# Mutating an antibody Fv against a DUF218 domain-containing protein

The site posed a problem of mixed chemistry: lysines and acidic residues lay among hydrophobic side chains, across helices, strands and loops. A binder had to accommodate both charges while covering nonpolar surface. The target was a DUF218 domain-containing protein from unclassified Bacteroidota. Every structure and effect reported here was computed, not measured.

Target sequence: MLLFFSNNFVFDEFMRSWEMKMVNINGKNYDVGVLLGGGIVTYDKAFDRYIFRKNTDRLWQTIELYKTGIIKKMLISGGPGSLSYRNYNEADLIKKYLLRIGIDSADIIVDNKSDNTYQNAFYCAKIIKEVFPNGKYLLITSSYHMRRSNACFAKQGIVADLYPVDKYAGDVRNMNLEHIIVPNIITFSNWSLLFHEWIGYVVYLFSGYL

Starting Fv: VH: EVQLQESGPSLVKPSQTLSLTCSVTGDSVDLGLNSWIRKFPGNKLEYMGYINQNGDIFYHPSLKSRISITRDTSKNQYYLQLNSVTTEDTATYYCARGYLFYWGQGTSVTVSS VL: DIVLTQSPATLSVTPGDSVSLSCRASQSINNYLHWYQQKSHESPRLLIKYANQLDSGIPSRFSGSGSGTDFTLSINSVETEDFGMYFCQQNKKNLKTFGGGTKLEIK

Predicted complex (target, then binder):
């Protein structure tokens, strides 16, 4: 059991089957890129600075998509992860950061009401249908989270192209002998992430969220 | 089926405060962009400002010193206050919701002694 | 501020004619240009969104074109119910602005 869950090669095979494929966006543009929050940024009041967390690739990829003209506007949807820090909502904090780095406030739309992935889809769908009727949408989140997220958005009637970021396994196997054989403590943490998504998907399915 | 109904006085004296109410049905004021727009005599439209779904406010720069837009989610209403009005504030006032405006009926307001 | 200039100010036509209304922006607004119709004693009604997309329930005789700074609303075979005011509106910036309007009237 411990050797199984500490093995990177074994984990990568399970995660690879769960991660969704990157969409080719060359020559495409989108009316809105939907950035799903959760573990992206917190704020340190004592030093007046942003602390970027494990899912920060979501934010950096969204900024690049915007700066290169692939997405015209950003819809930032936060979640309950920022509630554990009491004085801010993560989506509002991401907006403040984007304004600080010079992004036009007219291009940033926020959903600061969501507490979970179902609510991300519910509130974002309302905004999308109102602001971007019949538009082209790009959904931006970590690759491990994309399957559950897209299913929630589809249930709300939003059909988007998928832009999974923050890959864990990817498409190419790492055949390095150390990777295949040597136990790794980080791999246990990665399994926790995958189990959370598997359980969350099943719970959401039975709750009618999908 | 969002429905918007403006209400308030049709006559206001100069230097007083104009107060208007927009009653929203079919959707919640904290789930959308809530705007005020006015149409002057001569068919000129002016965007006055908004309060959005997050409670963020934007005002027209020329009105910023005397305008206030607020909301009350328990009554599902949002409000316009325009201080120190002059005869130049005579217009038809509309509430409008959404980024692609869907307009209320409008209410005619005359500023006169 | 983004200034929208509509021309002509008035357009007198006979039902059945085809017409084009112009809206020019003082700077590029990509496709963030929308068209509204306001008939006498009515509130404005959205016709065209994002330069060229018909709003739900709008007759197909209406169409929009343009991008950047130059935009056109076209009405193919004007009907008697089409007379009234037409406004363009931009929402690229937080300060939304409107054109001065084009009055479509019967000749």
């Amino acid at each position: 059991m411990l050797l199984f869950f500490s093995n990177n090669f074994v984990f990568d095979e399970f995660m690879r089957s769960w991660e969704m494929k990157m969409v080719n966006i060359n020559g495409k543009n989108y009316d809105v890129g939907v950035l799903l929050g959760g573990g992206i940024v917190t704020y340190d009041k004592a030093f007046d600075r942003y602390i970027f967390r494990k899912n920060t690739d979501r934010l950096w990829q969204t900024i690049e998509l915007y700066k290169t003209g692939i997405i015209k506007k950003m819809l930032i949807s936060g979640g309950p992860g920022s509630l554990s820090y009491r004085n801010y909502n993560e989506a509002d904090l991401i907006k403040k950061y984007l304004l600080r780095i010079g992004i036009d406030s007219a291009d940033i739309i926020v959903d600061n009401k969501s507490d979970n992935t179902y609510q991300n889809a519910f509130y974002c769908a309302k905004i999308i249908k109102e602001v971007f009727p019949n538009g082209k949408y790009l959904l931006i989140t970590s690759s491990y989270h994309m399957r559950r997220s897209n299913a929630c958005f589809a249930k709300q009637g939003i059909v988007a192209d998928l832009y999974p970021v923050d890959k864990y396994a990817g498409d190419v196997r790492n055949m390095n002998l150390e990777h295949i054989i040597v136990p790794n403590i980080i791999t246990f943490s990665n399994w926790s992430l995958l189990f959370h998504e598997w359980i969350g998907y099943v719970v959401y399915l039975f709750s009618g969220y999908l | 089926e969002v429905q918007l109904q403006e209400s308030g006085p049709s006559l206001v004296k100069p230097s007083q405060t104009l107060s208007l109410t927009c009653s929203v049905t079919g959707d919640s004021v904290d789930l959308g962009l809530n705007s005020w727009i006015r149409k002057f005599p001569g068919n000129k439209l002016e965007y006055m400002g908004y309060i959005n779904q997050n409670g963020d406010i934007f005002y027209h720069p020329s009105l910023k010193s005397r305008i206030s837009i607020t909301r009350d989610t328990s009554k599902n209403q949002y409000y316009l206050q325009l201080n120190s009005v002059t005869t130049e504030d005579t217009a038809t006032y509309y509430c409008a919701r959404g980024y692609l405006f869907y307009w209320g009926q409008g209410t005619s307001v005359t500023v006169s002694s | 501020d983004i200034v929208l200039t509509q021309s002509p100010a008035t357009l007198s036509v006979t039902p059945g004619d085809s017409v084009s209304l112009s809206c020019r922006a003082s700077q590029s607004i990509n496709n963030y240009l929308h068209w509204y119709q306001q008939k006498s004693h009515e509130s404005p009604r959205l016709l065209i969104k994002y330069a060229n997309q018909l709003d739900s329930g709008i007759p197909s005789r209406f169409s929009g074109s343009g991008s950047g700074t130059d935009f056109t609303l076209s009405i193919n075979s004007v009907e008697t119910e089409d007379f009234g005011m037409y406004f363009c509106q931009q929402n690229k910036k937080n300060l939304k602005t409107f054109g001065g309007g084009t009055k479509l009237e019967i000749k």

HC and LC mark the binder's heavy and light chains, each numbered sequentially rather than by an antibody scheme. Each mutant was built on, and compared with, the reference: the best design up to that point.

## Mutant 1

HC Leu100, in CDR-H3, was changed to Gln. The leucine only grazed target Glu130. The mutation was predicted to impair binding. The mutant could not be placed reliably on the target, and so marginal a contact did little to explain the loss.

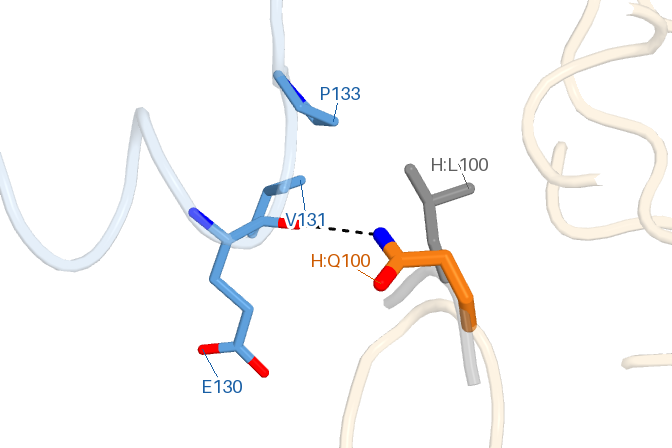
HC Leu100 to Gln near target Glu130, Val131 and Pro133, with the old side chain gray, the new one orange and target residues blue. Throughout, dashed lines are the polar contacts of just the one model drawn; a bond that most other predictions lack is treated as absent in the text.

## Mutant 2

HC Asp56 to Gln (CDR-H2) was paired with LC Lys93 to Arg (CDR-L3). The original residues formed salt bridges with target Lys95 and Asp104, respectively. The mutant was predicted to engage the target far less tightly than the reference, and its pose was uncertain. Gln removed a charge and Arg reshaped one, so either could have been responsible.

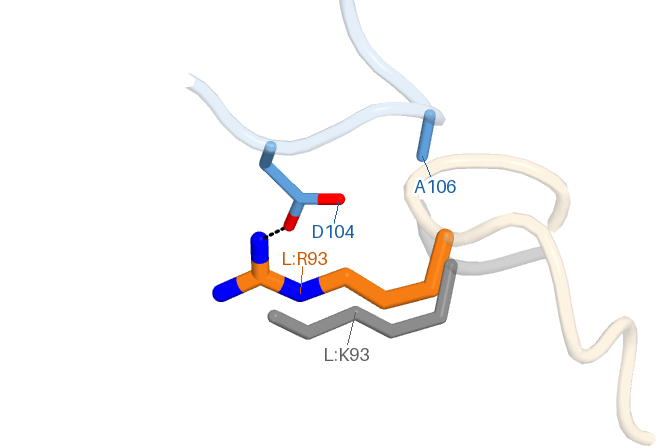
LC Lys93 to Arg beside target Asp104 and Ala106.

## Mutant 3

HC Tyr99 to Met (CDR-H3) came with LC Tyr50 to Leu (CDR-L2). The HC tyrosine rested against target Val131, and the LC tyrosine hydrogen-bonded to that residue's backbone. Together, the mutations impaired predicted binding. No dependable pose emerged. Both replacements stayed hydrophobic but gave up a ring and a hydroxyl, which may have loosened the hold around target Val131.

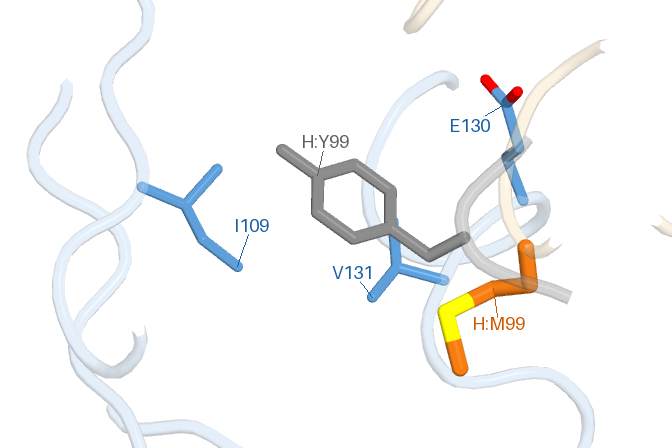
HC Tyr99 to Met with target Ile109, Glu130 and Val131.

## Mutant 4

HC Asn54 to Tyr (CDR-H2) was combined with HC Leu100 to Val. The asparagine hydrogen-bonded to the backbone of target Val110 and lay against Val110 and Asn112, while the leucine brushed target Glu130. Contact with the target was expected to weaken sharply. The binding geometry was unresolved. A bulky ring may have suited the asparagine's place poorly, though the valine could also have contributed.

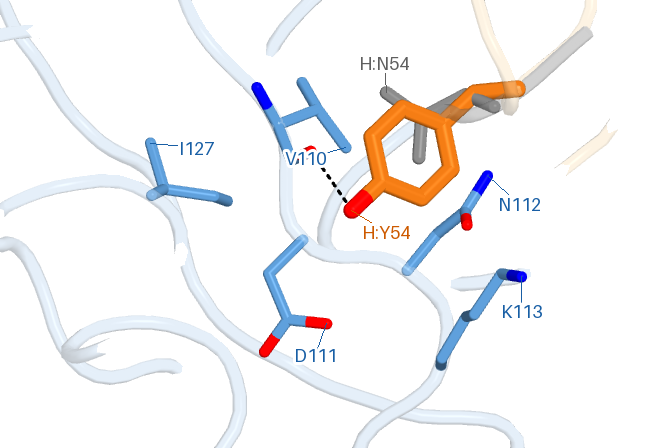
HC Asn54 to Tyr among target Val110, Asp111, Asn112, Lys113 and Ile127.

## Mutant 5

HC Tyr99, which leaned on target Val131, was changed to Gln alone. In the model, this mutant stuck to the target far worse than the reference and found no convincing placement. A flexible, polar amide was probably a poor substitute for a broad ring against valine.

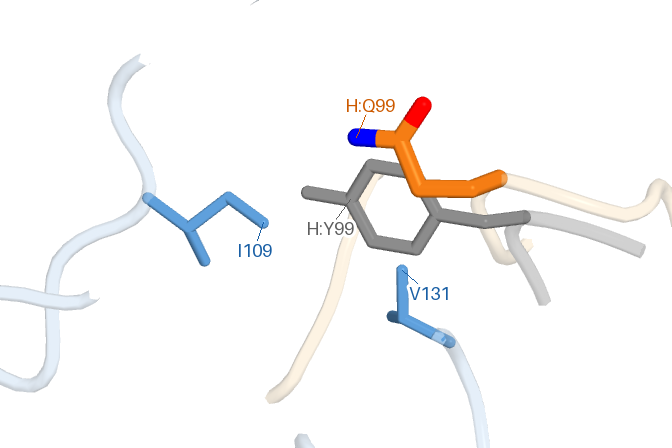
HC Tyr99 to Gln near target Ile109 and Val131.

## Mutant 6

HC Leu33 to Phe (CDR-H1) accompanied HC Phe58 to Tyr (CDR-H2). Neither original residue touched the target consistently. The pair was predicted to improve binding, and this mutant became the reference. The new residues made no consistent contact either, but HC Tyr99 now also lay against target Glu130. An indirect effect on loop packing was plausible, though it could not be assigned to either mutation.

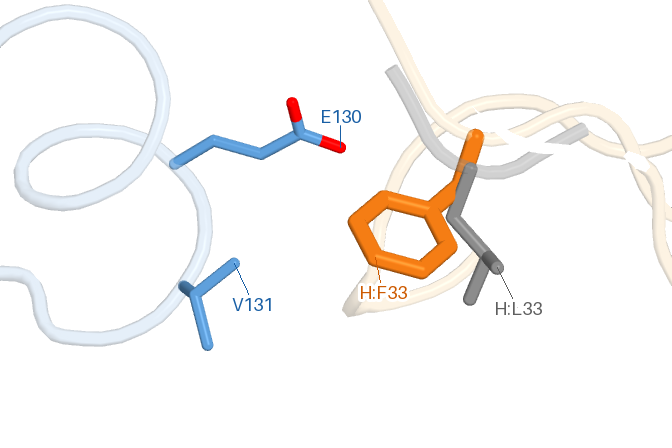
HC Leu33 to Phe with target Glu130 and Val131.

## Mutant 7

HC Tyr99 to Asn was joined by LC Asn31 to Arg (CDR-L1). The tyrosine covered target Glu130 and Val131 and made a backbone hydrogen bond to Glu130, whereas the asparagine had no regular partner. The mutant was computed to engage the target much less tightly than the reference, without a trustworthy pose. Losing the ring was the likelier cause, given Mutant 5, but the added charge was not tested separately.

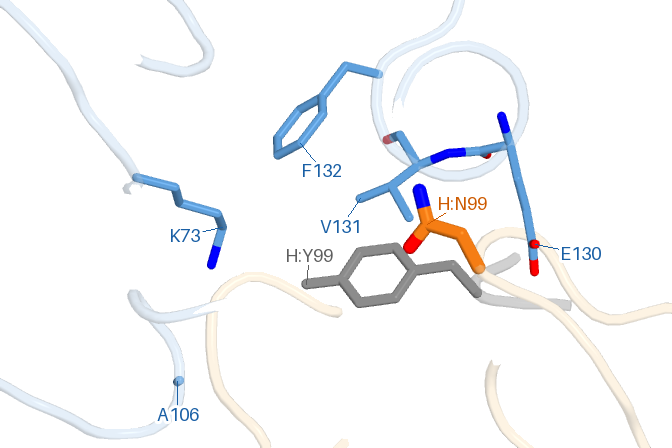
HC Tyr99 to Asn, overlaid on the reference pose, with target Lys73, Ala106, Glu130, Val131 and Phe132.

## Mutant 8

HC Tyr99 to Met was combined with LC Tyr32 to Arg (CDR-L1). The HC tyrosine contacted target Glu130 and Val131, and the LC tyrosine lay along target Lys73. These mutations severely impaired predicted binding, leaving the complex ill-defined. Besides the loss of the HC ring, placing arginine by a lysine may have introduced repulsion.

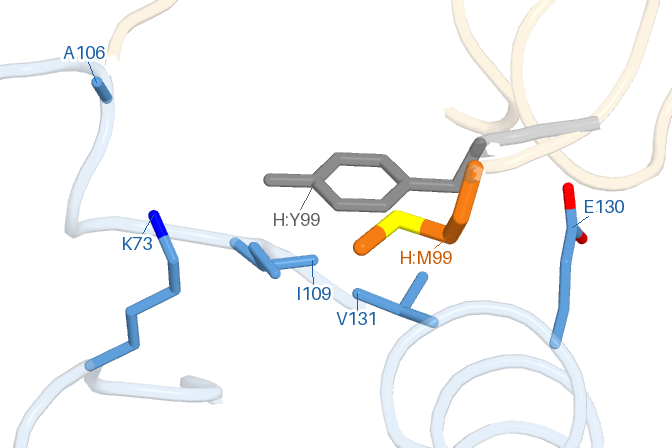
HC Tyr99 to Met, overlaid on the reference pose, with target Lys73, Ala106, Ile109, Glu130 and Val131.

## Mutant 9

HC Tyr99 to Ser, on its own, altered the residue covering target Glu130 and Val131. Contact with the target was expected to weaken greatly. No reliable pose was found. Serine retained a hydroxyl and could in principle make the same backbone hydrogen bond, so the missing ring seemed to matter most.

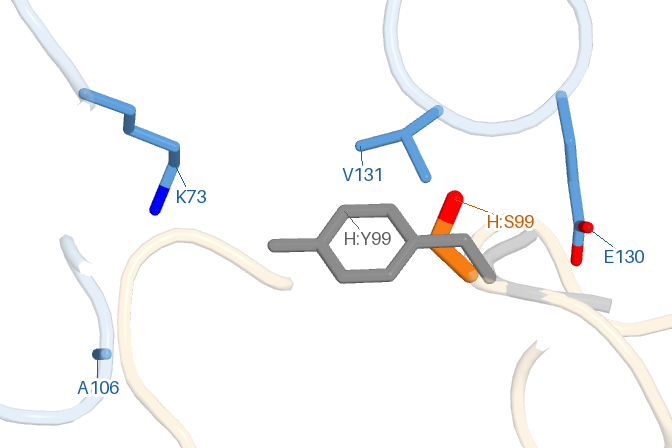
HC Tyr99 to Ser, overlaid on the reference pose, with target Lys73, Ala106, Glu130 and Val131.

## Mutant 10

HC Gln53, in CDR-H2, was changed to Pro. In the reference it made a backbone hydrogen bond to target Lys113 and rested on Ile127. The mutant was predicted to stick to the target far better and became the new reference.

Proline kept the hydrogen bond and lost the Ile127 contact, while HC Phe33 now settled against target Glu130 and Val131. Because proline restricts the backbone, it may have held the loop in a shape that seated neighboring residues better.

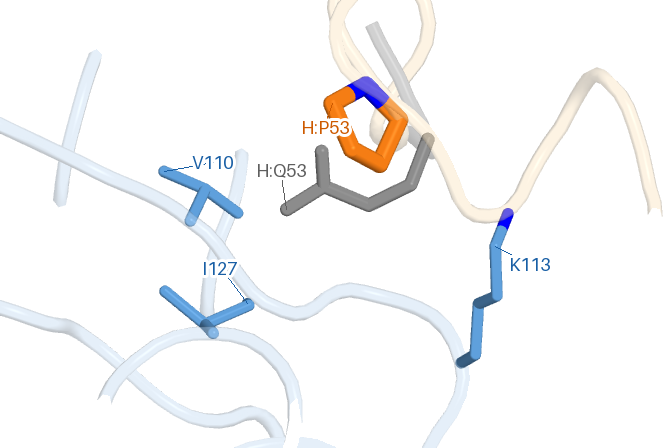
HC Gln53 to Pro beside target Val110, Lys113 and Ile127.

## Mutant 11

LC Gln53 to Glu (CDR-L2) was paired with LC Asn94 to Thr (CDR-L3). The glutamine skimmed target Pro133 and Asn134, and the asparagine hydrogen-bonded to target Ser105 and touched Ala106. The pair was expected to impair binding severely. With the pose uncertain, the cause stayed open: branched threonine may have fitted poorly, or the new charge may have been unwelcome.

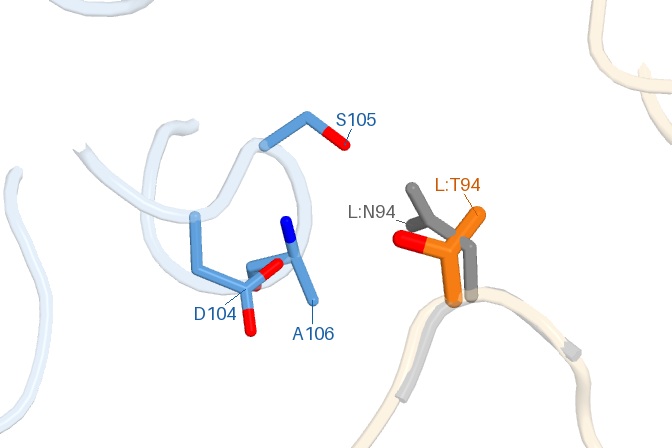
LC Asn94 to Thr, overlaid on the reference pose, with target Asp104, Ser105 and Ala106.

## Mutant 12

HC Asn54 to Asp came with LC Gln53 to His. The asparagine by then hydrogen-bonded to target Asp92, lay against Val110 and Asn112, and made a backbone hydrogen bond to Asn112. The glutamine just reached target Pro133 and Asn134. The mutant was modelled to engage the target about as tightly as the reference, which was retained.

HC Asp54 kept the Val110 contact and backbone bond and gained a salt bridge to target Lys95, but faced the like charge of Asp92. LC His53 lay against target Asn134. Gains and costs may have cancelled.

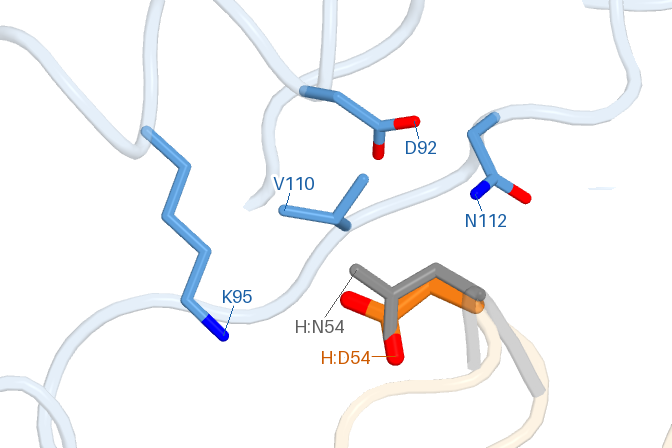
HC Asn54 to Asp with target Asp92, Lys95, Val110 and Asn112.

## Mutant 13

HC Asn54, the partner of target Asp92, Val110 and Asn112, was changed to Val. This mutation greatly impaired predicted binding, and no credible pose resulted. Valine has no side-chain hydrogen-bonding group, and its branching may also have strained the loop.

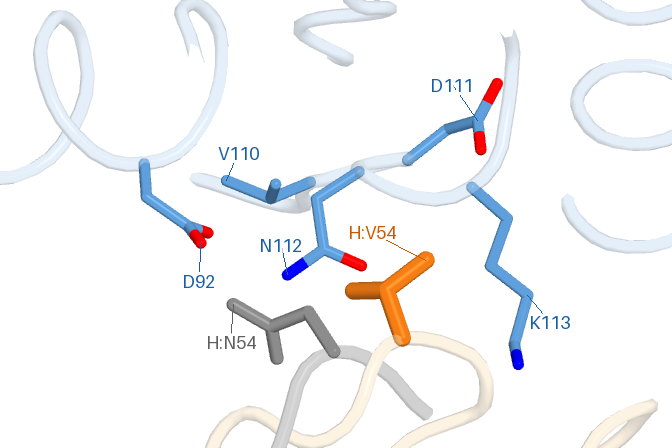
HC Asn54 to Val among target Asp92, Val110, Asp111, Asn112 and Lys113.

## Mutant 14

HC Asn54 to Tyr was combined with LC Tyr32 to Glu. The asparagine contacted target Asp92, Val110 and Asn112, and the tyrosine flanked target Lys73. Contact with the target was expected to weaken markedly.

HC Tyr54 spread over target Val110 through Lys113 and Ile127, and LC Glu32 formed a salt bridge with target Lys73. However, the hydrogen bond to target Asp92 disappeared, as did the contact of HC Phe33 with target Val131. HC Arg71 also no longer sat near the like charge of target Lys113. The interface may have shifted, so that the added contacts did not make a better fit.

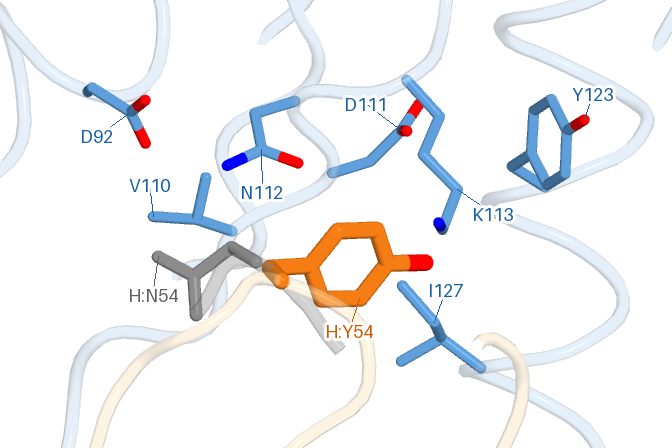
HC Asn54 to Tyr with target Asp92, Val110, Asp111, Asn112, Lys113, Tyr123 and Ile127.

## Mutant 15

LC Asn30, a CDR-L1 residue without a lasting target contact, was changed to Ser. The mutant was predicted to stick about as well as the reference and was not carried forward. Serine only brushed target Lys72, consistent with a peripheral position.

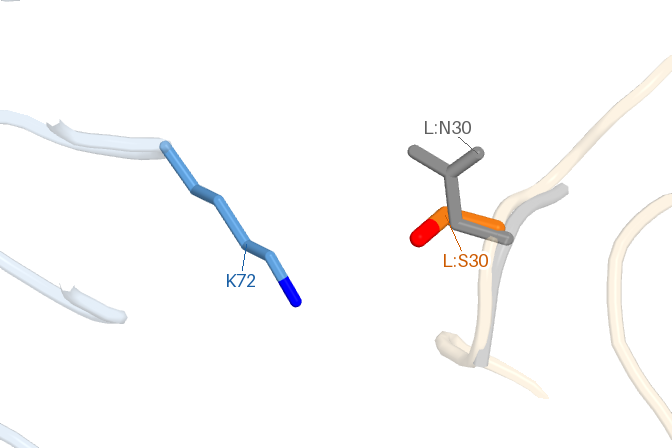
LC Asn30 to Ser near target Lys72.

## Mutant 16

HC Asn54 to Leu altered the residue that hydrogen-bonded to target Asp92 and adjoined Val110 and Asn112. The mutation was computed to impair binding severely, and the mutant could not be positioned with confidence. Leucine is close to asparagine in shape, which suggested that polarity mattered here as well as size.

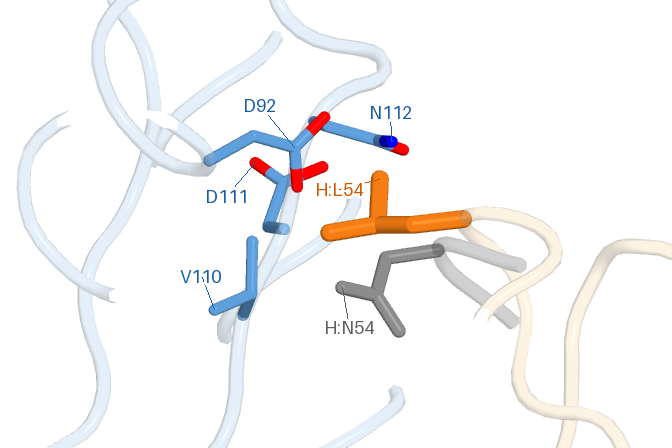
HC Asn54 to Leu, overlaid on the reference pose, with target Asp92, Val110, Asp111 and Asn112.

## Mutant 17

HC Asn54 to Asp was paired with LC Asn94 to Asp. The HC asparagine contacted target Asp92, Val110 and Asn112, and the LC asparagine contacted target Ser105 and Ala106. The mutant was computed to engage the target more tightly than the reference, and replaced it.

HC Asp54 again bridged to target Lys95, near Asp92. LC Asp94 kept the hydrogen bond to target Ser105 and the Ala106 contact, despite nearby Asp104. Preserving shape while adding charge may have suited this lysine-rich site, but neither mutation was tested alone.

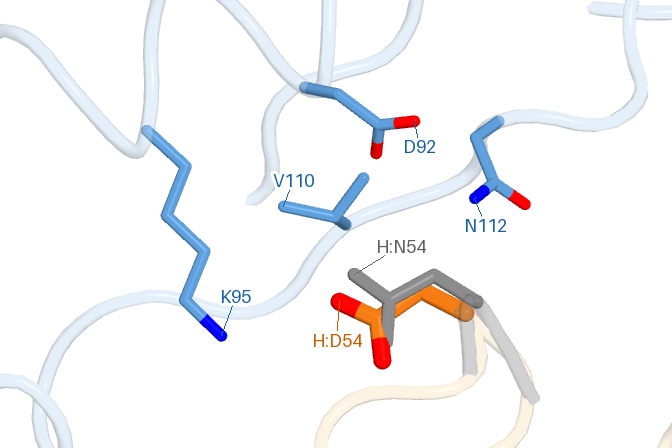
HC Asn54 to Asp beside target Asp92, Lys95, Val110 and Asn112.

## The final design and what the target favored

Mutant 17 was the best design overall, with a confidently modelled interface and far better predicted binding than the start. It carried HC Leu33 to Phe, Gln53 to Pro, Asn54 to Asp and Phe58 to Tyr, plus LC Asn94 to Asp.

Final Fv: VH: EVQLQESGPSLVKPSQTLSLTCSVTGDSVDLGFNSWIRKFPGNKLEYMGYINPDGDIYYHPSLKSRISITRDTSKNQYYLQLNSVTTEDTATYYCARGYLFYWGQGTSVTVSS VL: DIVLTQSPATLSVTPGDSVSLSCRASQSINNYLHWYQQKSHESPRLLIKYANQLDSGIPSRFSGSGSGTDFTLSINSVETEDFGMYFCQQNKKDLKTFGGGTKLEIK

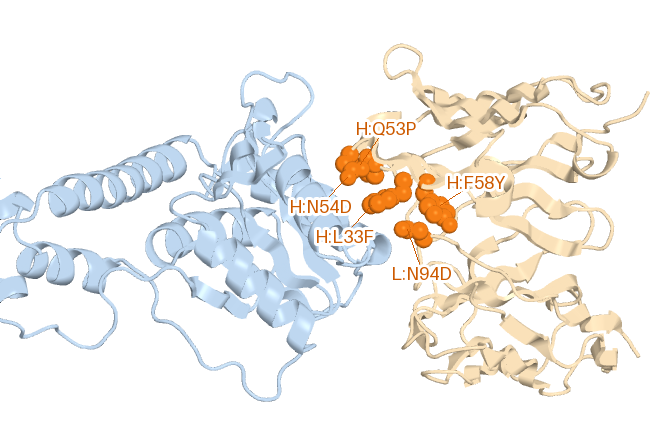
The whole final complex, with the target pale blue, the binder pale orange and side chains that differ from the start as orange spheres.

The predictions favored aromatic cover around target Glu130 and Val131, supplied by HC Tyr99 and Phe33, with LC Tyr50 bonding to the Val131 backbone. In CDR-H2 they favored proline at HC 53 and a compact polar residue, Asn or Asp, at HC 54.

The favored design also paired HC Asp54 and Asp56 with target Lys95, LC Lys93 with target Asp104, and LC Asp94 with target Ser105. HC Leu31 rested on target Lys113, Tyr123 and Lys126, and LC Tyr32 on target Lys73. These contacts looked worth keeping, although none was probed in isolation.

The predictions argued most clearly against Gln or Ser at HC 99, Val or Leu at HC 54, and Gln at HC 100. Met or Asn at HC 99, Tyr at HC 54 and charged residues at LC 32 also fared poorly, though only in combination with other mutations.